# Tuning a minibinder against a SnoaL-like domain-containing protein

The target was a SnoaL-like domain-containing protein from Hyphomicrobiales.

Target sequence: MRPASLCEVVERARGGDWDHHLQNFLDAFYALDGDITAQGAMIAEDPGFLGDARPDAFLGGVGEHLARRWRLRFIPAWVRHEARYLDTAMFVPDERNLRTYLLCVSPVSFRPWLIFTGPDPLQRARFPYHRGVVRMPLTFPQGPAAAALFEPER

Starting binder, the first template: SKAEKIQDAIISVYKEIGEEELDDLLNDVAAKATAKAAAQGKELNEYNDGDEQFKILEPLLRKMLRKNFGIELDDDDD

Modelled complex:
Amino acid sequence: MRPASLCEVVERARGGDWDHHLQNFLDAFYALDGDITAQGAMIAEDPGFLGDARPDAFLGGVGEHLARRWRLRFIPAWVRHEARYLDTAMFVPDERNLRTYLLCVSPVSFRPWLIFTGPDPLQRARFPYHRGVVRMPLTFPQGPAAAALFEPER
Amino acid sequence: SKAEKIQDAIISVYKEIGEEELDDLLNDVAAKATAKAAAQGKELNEYNDGDEQFKILEPLLRKMLRKNFGIELDDDDD
């Protein structure tokens, strides 16, 4: 059974296979396409911390990216928790000759946390894959004004 | 290397000045680099030759850093 929330991702990832559990979660999230209330519920609860700086920072990016890209009702406050910020840059993929490209294209949900990825880091082959999804431009609400409009109390 | 100096400068700006202005500037560089690559029949992505992509990105990033933050990077480090 696929994880129904990021909380379940963290709980299952304590037994290992962080990438696998996140991927299954994303497939479940994308299978709810068109139901933003159900999708919002999947990221609403604070998943806490795995205790590994990289997955814990990446979780914040995941929550914010999904909320922004699917235009969910709220960006959960837990995504910006101070303890999720990295001190050292994380590149995905970690290849030296790609770093300047990644710095320029990493989504705004990841880049300020010092996470530098391709332009669609949460893409799955089947979901939200439609014709040419990898090449489709992402449209995000931008900046503090967008975050303030979506930010509920903690 | 040139790439490492640019990387370090951008990360330093993120740590000091705030994210919103730098994100807009980096998105603008990405758009310009994409257009320049397309004019040469090339596509920028995470799968293509990074050294060729850096040739397009480096002058744009260097110009952005100089104009917006007063950061001058040494051209002659090799």

All structures and effects described here are computed predictions, and none has been confirmed by experiment.

## Trial 1: L26Y and D51H

Together, L26Y in binder helix 2 and D51H in helix 3 gave a large predicted loss. L26 had rested against target C104 and R111, while D51 only grazed target N97. The variant could not be placed reliably on the target, so its contacts were unknown and neither substitution could be singled out. The template stayed unchanged.

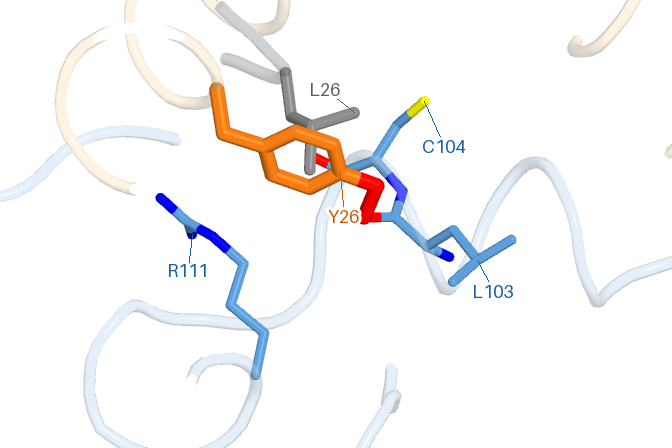
L26Y, with the old side chain in gray, the new one in orange, and target L103, C104 and R111 in blue. Throughout, dashed lines are the polar contacts of just the one model drawn; the description keeps to bonds found in a majority of the models.

## Trial 2: D24L

With D24L in helix 2, the design was predicted to bind better and became the template. The aspartate had brushed target Q142, and the leucine found no lasting partner. Elsewhere, binder Q7 left target F91 to lean on R99 and hydrogen-bond with T100, while binder Y14 lost its hydrogen bond to target R111. The benefit may have been indirect, since leucine suits a helix better than aspartate does.

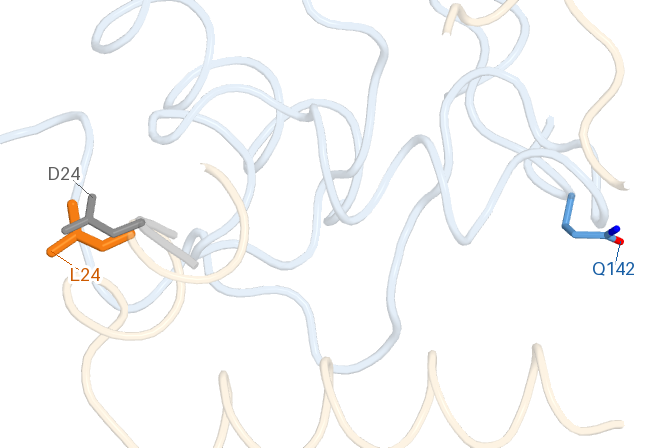
D24L beside target Q142.

## Trial 3: Q53I

The predicted effect of Q53I in helix 3 was negative. Glutamine had made glancing contact with target L98 and Y101, and isoleucine settled more firmly against Y101. Binder L26 gained contact with target C104, but binder Q7 lost its hydrogen bond to target T100, which may have outweighed the extra packing. The template kept Q53.

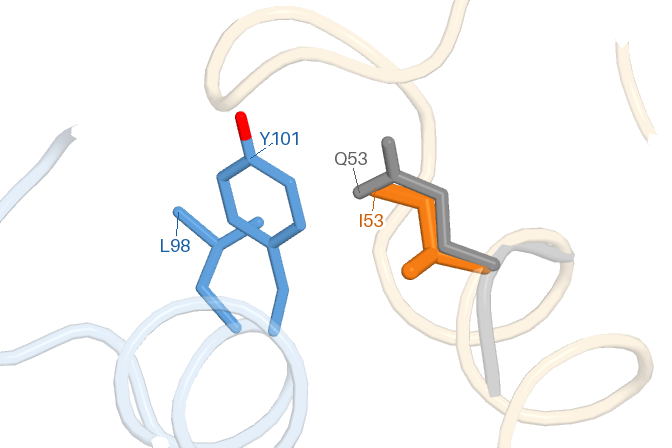
Q53I near target L98 and Y101, with the old binder overlaid on the new pose.

## Trial 4: E46W

E46W, in the loop between helices 2 and 3, made predicted affinity fall sharply. Glutamate had skimmed target L98, Y101, G118 and P119, and tryptophan pressed against the first three. Those closer contacts did not explain the loss. Perhaps the bulky ring strained the loop, or the negative charge had been useful. The substitution was dropped.

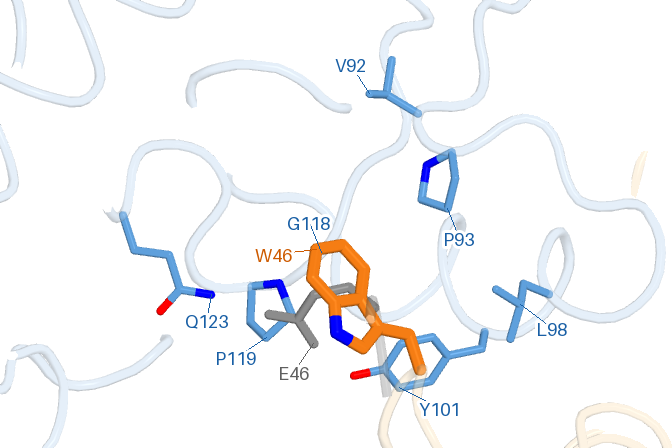
E46W among target residues including L98, Y101, G118 and P119.

## Trial 5: K5Q and E52A

Combining K5Q in helix 1 with E52A in helix 3 produced a predicted loss, and both were discarded. Neither position held a stable target contact before or after. Binder Q7 switched its hydrogen bond from target T100 back to R99, so removing the two charges may have shifted the interface indirectly.

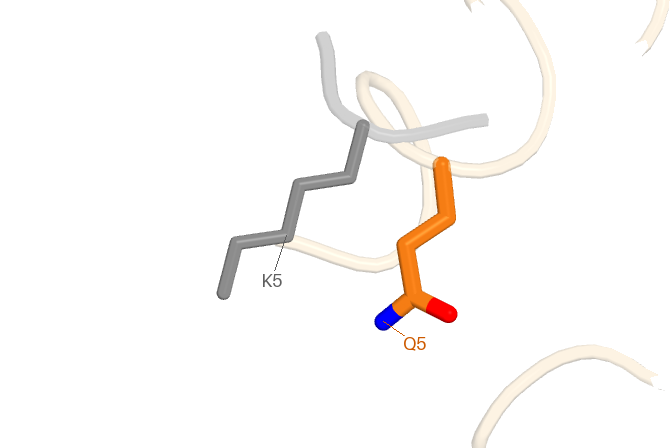
K5Q, with no target residue close enough to be drawn.

## Trial 6: L44I and Q53M

The variant carrying L44I in the loop and Q53M in helix 3 was predicted to bind worse. Isoleucine preserved leucine's contact with target Y101, and methionine lay against the same residue. However, binder E4 lost its salt bridge to target R96, a possible cost that could not be assigned to either substitution. Neither was kept.

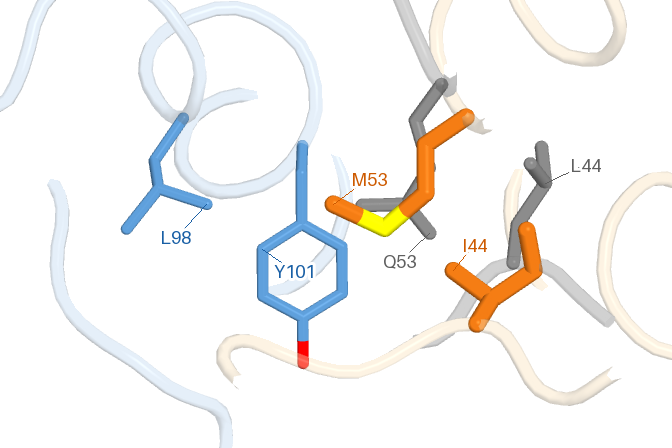
L44I and Q53M beside target L98 and Y101.

## Trial 7: F54L

F54L in helix 3 lowered predicted affinity. Both side chains sat against target T100, and binder K15 gained contact with target L114. The smaller leucine may have covered the threonine less fully, though the contacts offered no clear cause. The template retained F54.

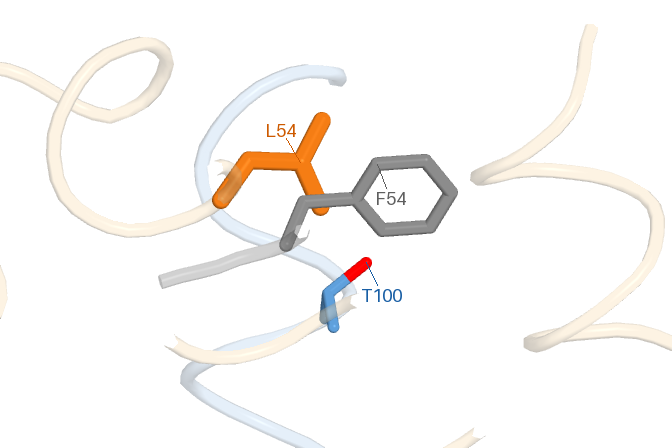
F54L next to target T100.

## Trial 8: Q7L and L26N

For Q7L in helix 1 with L26N in helix 2, the predicted effect was strongly negative. L7 nestled among target F91, R99, T100 and L103 but could not supply glutamine's hydrogen bond to T100. Binder L26 had leaned on target R111, whereas the polar asparagine only grazed L103, C104 and R111. Either missing interaction could have mattered, and the pair was rejected.

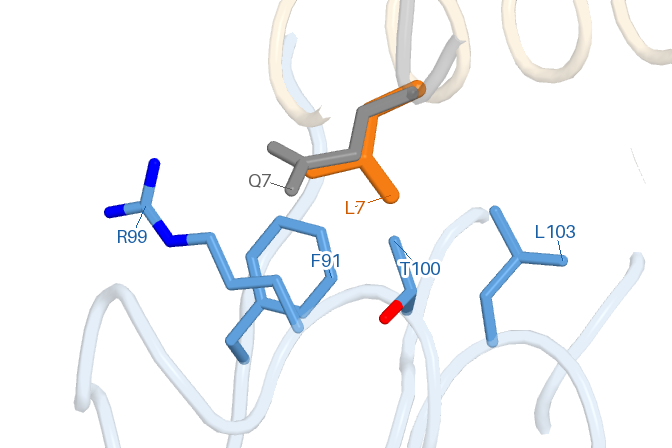
Q7L with target F91, R99, T100 and L103, the old binder overlaid on the new pose.

## Trial 9: E19G and E20D

E19G and E20D, at the start of helix 2, brought a predicted gain and entered the template. E19 had formed a salt bridge with target R80 and rested on P112, while glycine kept only a faint touch on P112. Position 20 had no stable partner either way. Binder Y14 regained its hydrogen bond to target R111, so the smaller residues may have let their neighbours settle differently.

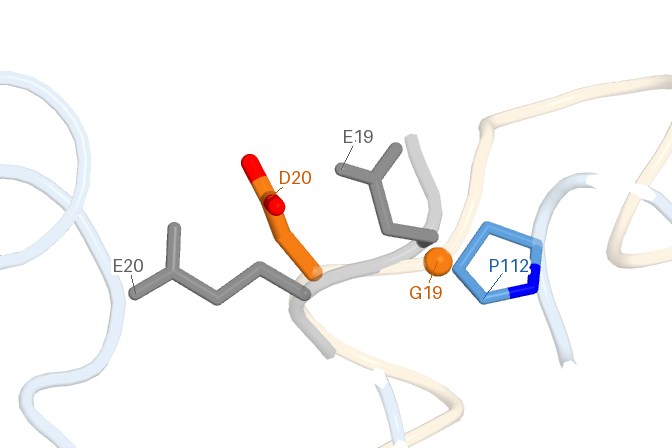
E19G and E20D near target P112, with the old binder overlaid on the new pose.

## Trial 10: E16K and E46P

When E16K in helix 1 was paired with E46P in the loop, predicted affinity fell. Position 16 made no lasting target contact in either form. Proline drew closer to target Y101 than glutamate had, and binder Q53 also settled there. A stiffer loop or the shift toward positive charge may have been responsible. The template stood.

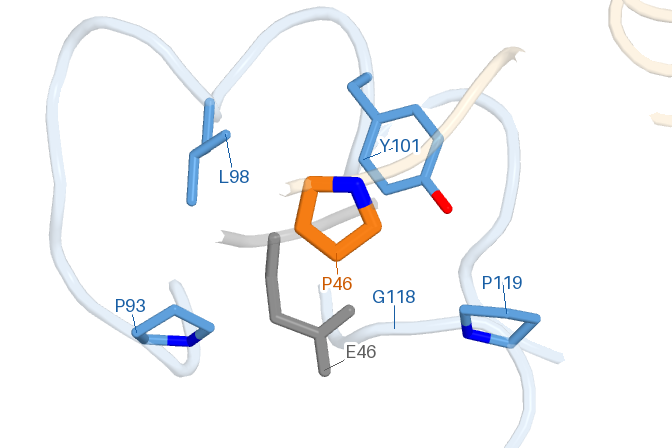
E46P with target P93, L98, Y101, G118 and P119.

## Trial 11: L44F and F69Y

With L44F in the loop and F69Y in helix 3, predicted affinity rose, and both were carried forward. Phenylalanine maintained the contact with target Y101, now between two aromatic residues, while position 69 remained without a partner. Binder I11 gained target A89 and F91, and binder L26 gained C104, although Q7 and Y14 shed some contacts. Its location made L44F the likelier contributor, but it was never tested alone.

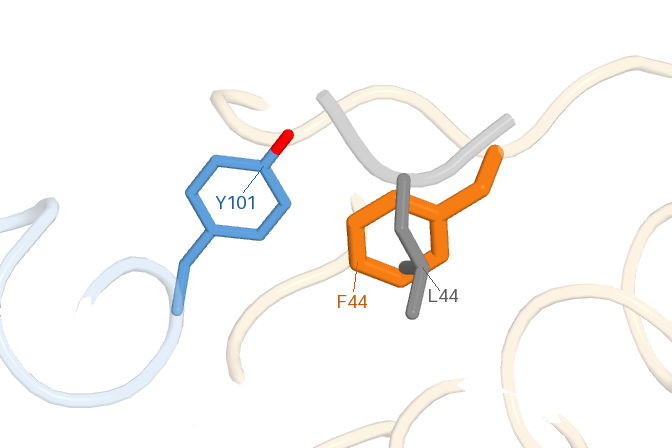
L44F beside target Y101.

## Trial 12: Q7E and N27D

Q7E and N27D, which turned two amides into acids, led to a predicted loss. E7 formed salt bridges with target R96 and R99 in place of the hydrogen bond to T100. In helix 2, D27 converted a hydrogen bond with target R111 into a salt bridge. Meanwhile, binder Y47 lost its hydrogen bond to target E95. The ion pairs may not have repaid the lost bonds and the cost of stripping water from the new charges. Both substitutions were set aside.

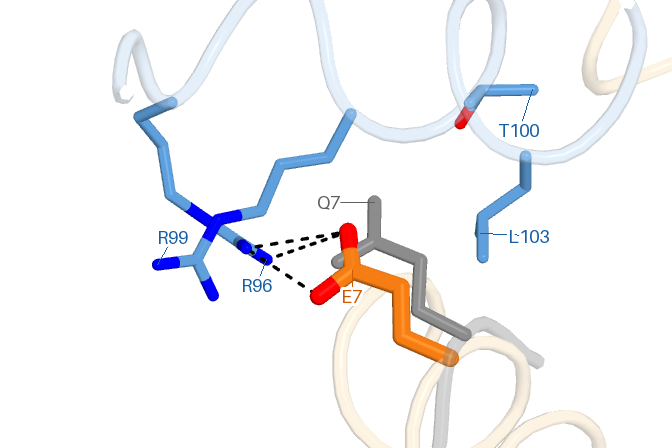
Q7E among target R96, R99, T100 and L103.

## Trial 13: G18S and Q53H

G18S, in the loop after helix 1, and Q53H left predicted affinity about the same. Position 18 had no stable contact as glycine or serine. Q53 now lay against target Y101 and C104, and histidine held only Y101. New contacts from binder Y14 to target R111, P112 and L114 may have offset this and other losses. The template did not change.

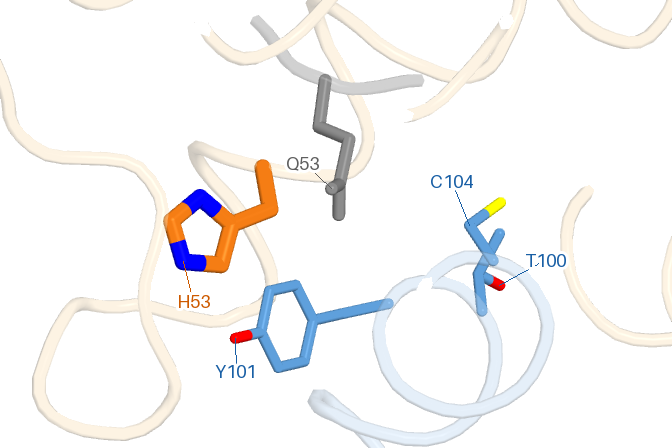
Q53H with target T100, Y101 and C104.

## Trial 14: G19S

G19S had a negative predicted effect, so glycine stayed. Neither residue engaged the target consistently, and binder Y14 even gained contact with target F116, leaving the result unexplained by contacts. Glycine may allow a backbone shape at the start of helix 2 that serine and glutamate adopt less easily.

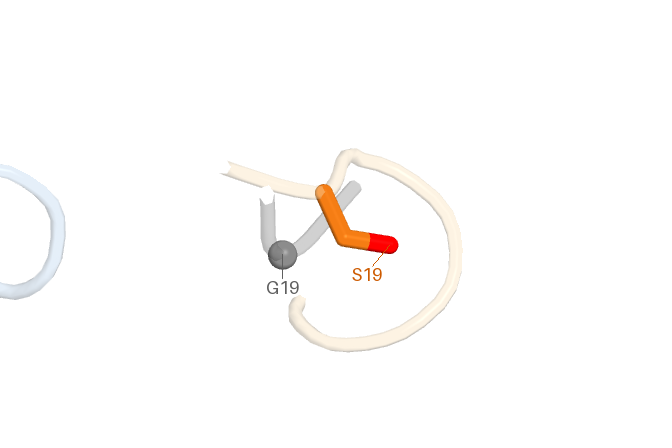
G19S, with no target residue near enough to be shown.

## Trial 15: V29I

The predicted effect of V29I in helix 2 was roughly neutral, and it was not adopted. Valine had sat against target C104, which the larger isoleucine only brushed. Binder L26 also lost C104, but new contacts from binder Q7, I11 and Y14 may have compensated.

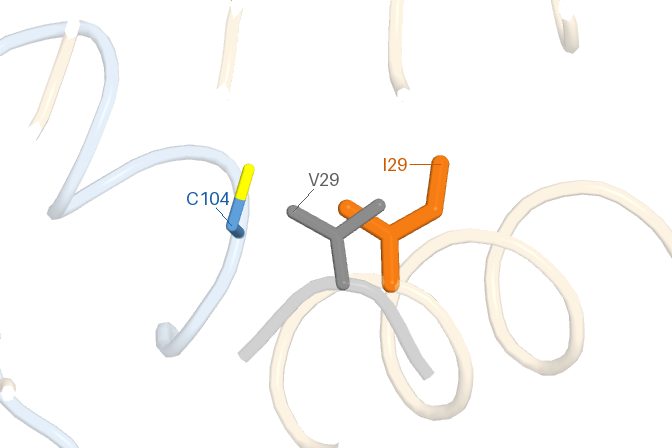
V29I next to target C104.

## Trial 16: L26W

With L26W alone, the design was predicted to bind far worse. Leucine had spanned target C104 and R111, while tryptophan held only C104. Along the same helix, binder N27 lost its hydrogen bond to target R111, and binder A30 lost C104. The large ring probably disturbed the seating of helix 2, consistent with the tyrosine variant in trial 1. The template kept leucine.

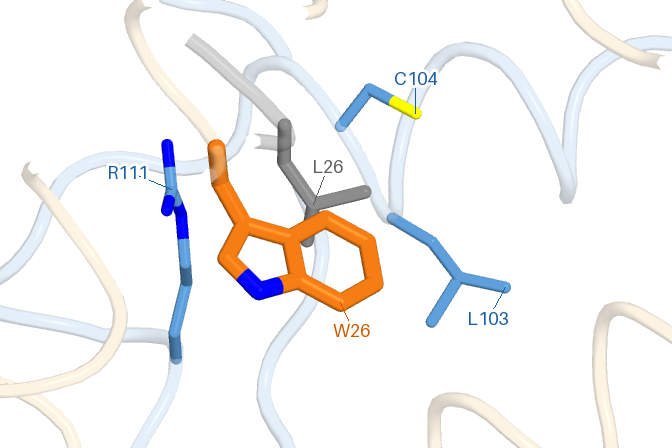
L26W with target L103, C104 and R111.

## Trial 17: N27L and F54Y

N27L and F54Y together reduced predicted affinity and were discarded. Leucine could not make asparagine's hydrogen bond to target R111 and merely skimmed L138. Tyrosine sat more firmly on target T100 than phenylalanine did in this template. Removing a polar partner from the arginine was a plausible cause, though the two substitutions were not separated.

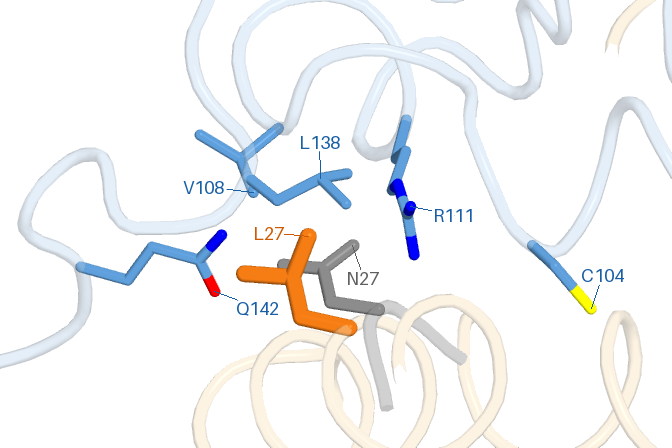
N27L with target C104, V108, R111, L138 and Q142.

## Trial 18: Q53V

Q53V made no appreciable difference to predicted affinity, and the template was retained. Valine kept glutamine's contact with target C104 and exchanged Y101 for T100. Binder Y47 lost its hydrogen bond to target E95, while binder I11 and L24 gained target L114 and Q142, respectively, in what seemed an even trade.

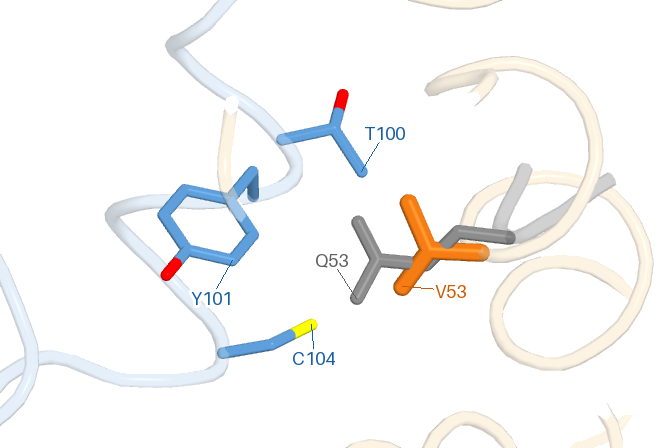
Q53V beside target T100, Y101 and C104.

## The best design

The template from trial 11 finished best, carrying E19G, E20D, D24L, L44F and F69Y. It was predicted to bind far better than the starting binder, and its interface was modelled with confidence.

Final binder: SKAEKIQDAIISVYKEIGGDELDLLLNDVAAKATAKAAAQGKEFNEYNDGDEQFKILEPLLRKMLRKNYGIELDDDDD

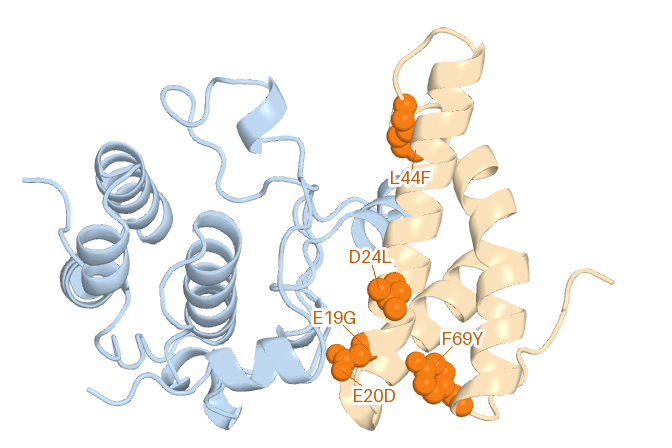
The final complex, with the target in pale blue, the binder in pale orange, and side chains that differ from the start as orange spheres.

## What this target wants from a binder

The predictions favored a close fit of binder helix 2 against target C104 and R111. Position 26 preferred the medium-sized, nonpolar leucine: every variant replacing it showed a large predicted loss, although only tryptophan was tried alone. Around it, binder D23 and N27 offered R111 an acid and a neutral amide, while the small V29 and A30 covered C104.

On helix 1, the favored arrangement had Q7 hydrogen-bonding to target T100, I10 against L103, and I11 on the hydrophobic patch of A89, F91 and F116. Binder Y14 lay against target R111, and binder K15 bonded to the backbone of target D87. Around target L98 and Y101, the best design used aromatic F44 and Y47 alongside polar E46 and Q53. Position 53 accepted valine, and histidine in a paired trial, though isoleucine and methionine variants fared worse on an earlier template.

The predictions also favored glycine at 19, leucine at 24 and phenylalanine over leucine at 54, despite their limited target contact. They argued against tryptophan at 26 or 46 and, less directly through paired trials, against proline at 46 and acids or leucines at 7 and 27. Extra packing or salt bridges often came with a predicted loss, so a substitution is best judged by its effect on the whole interface.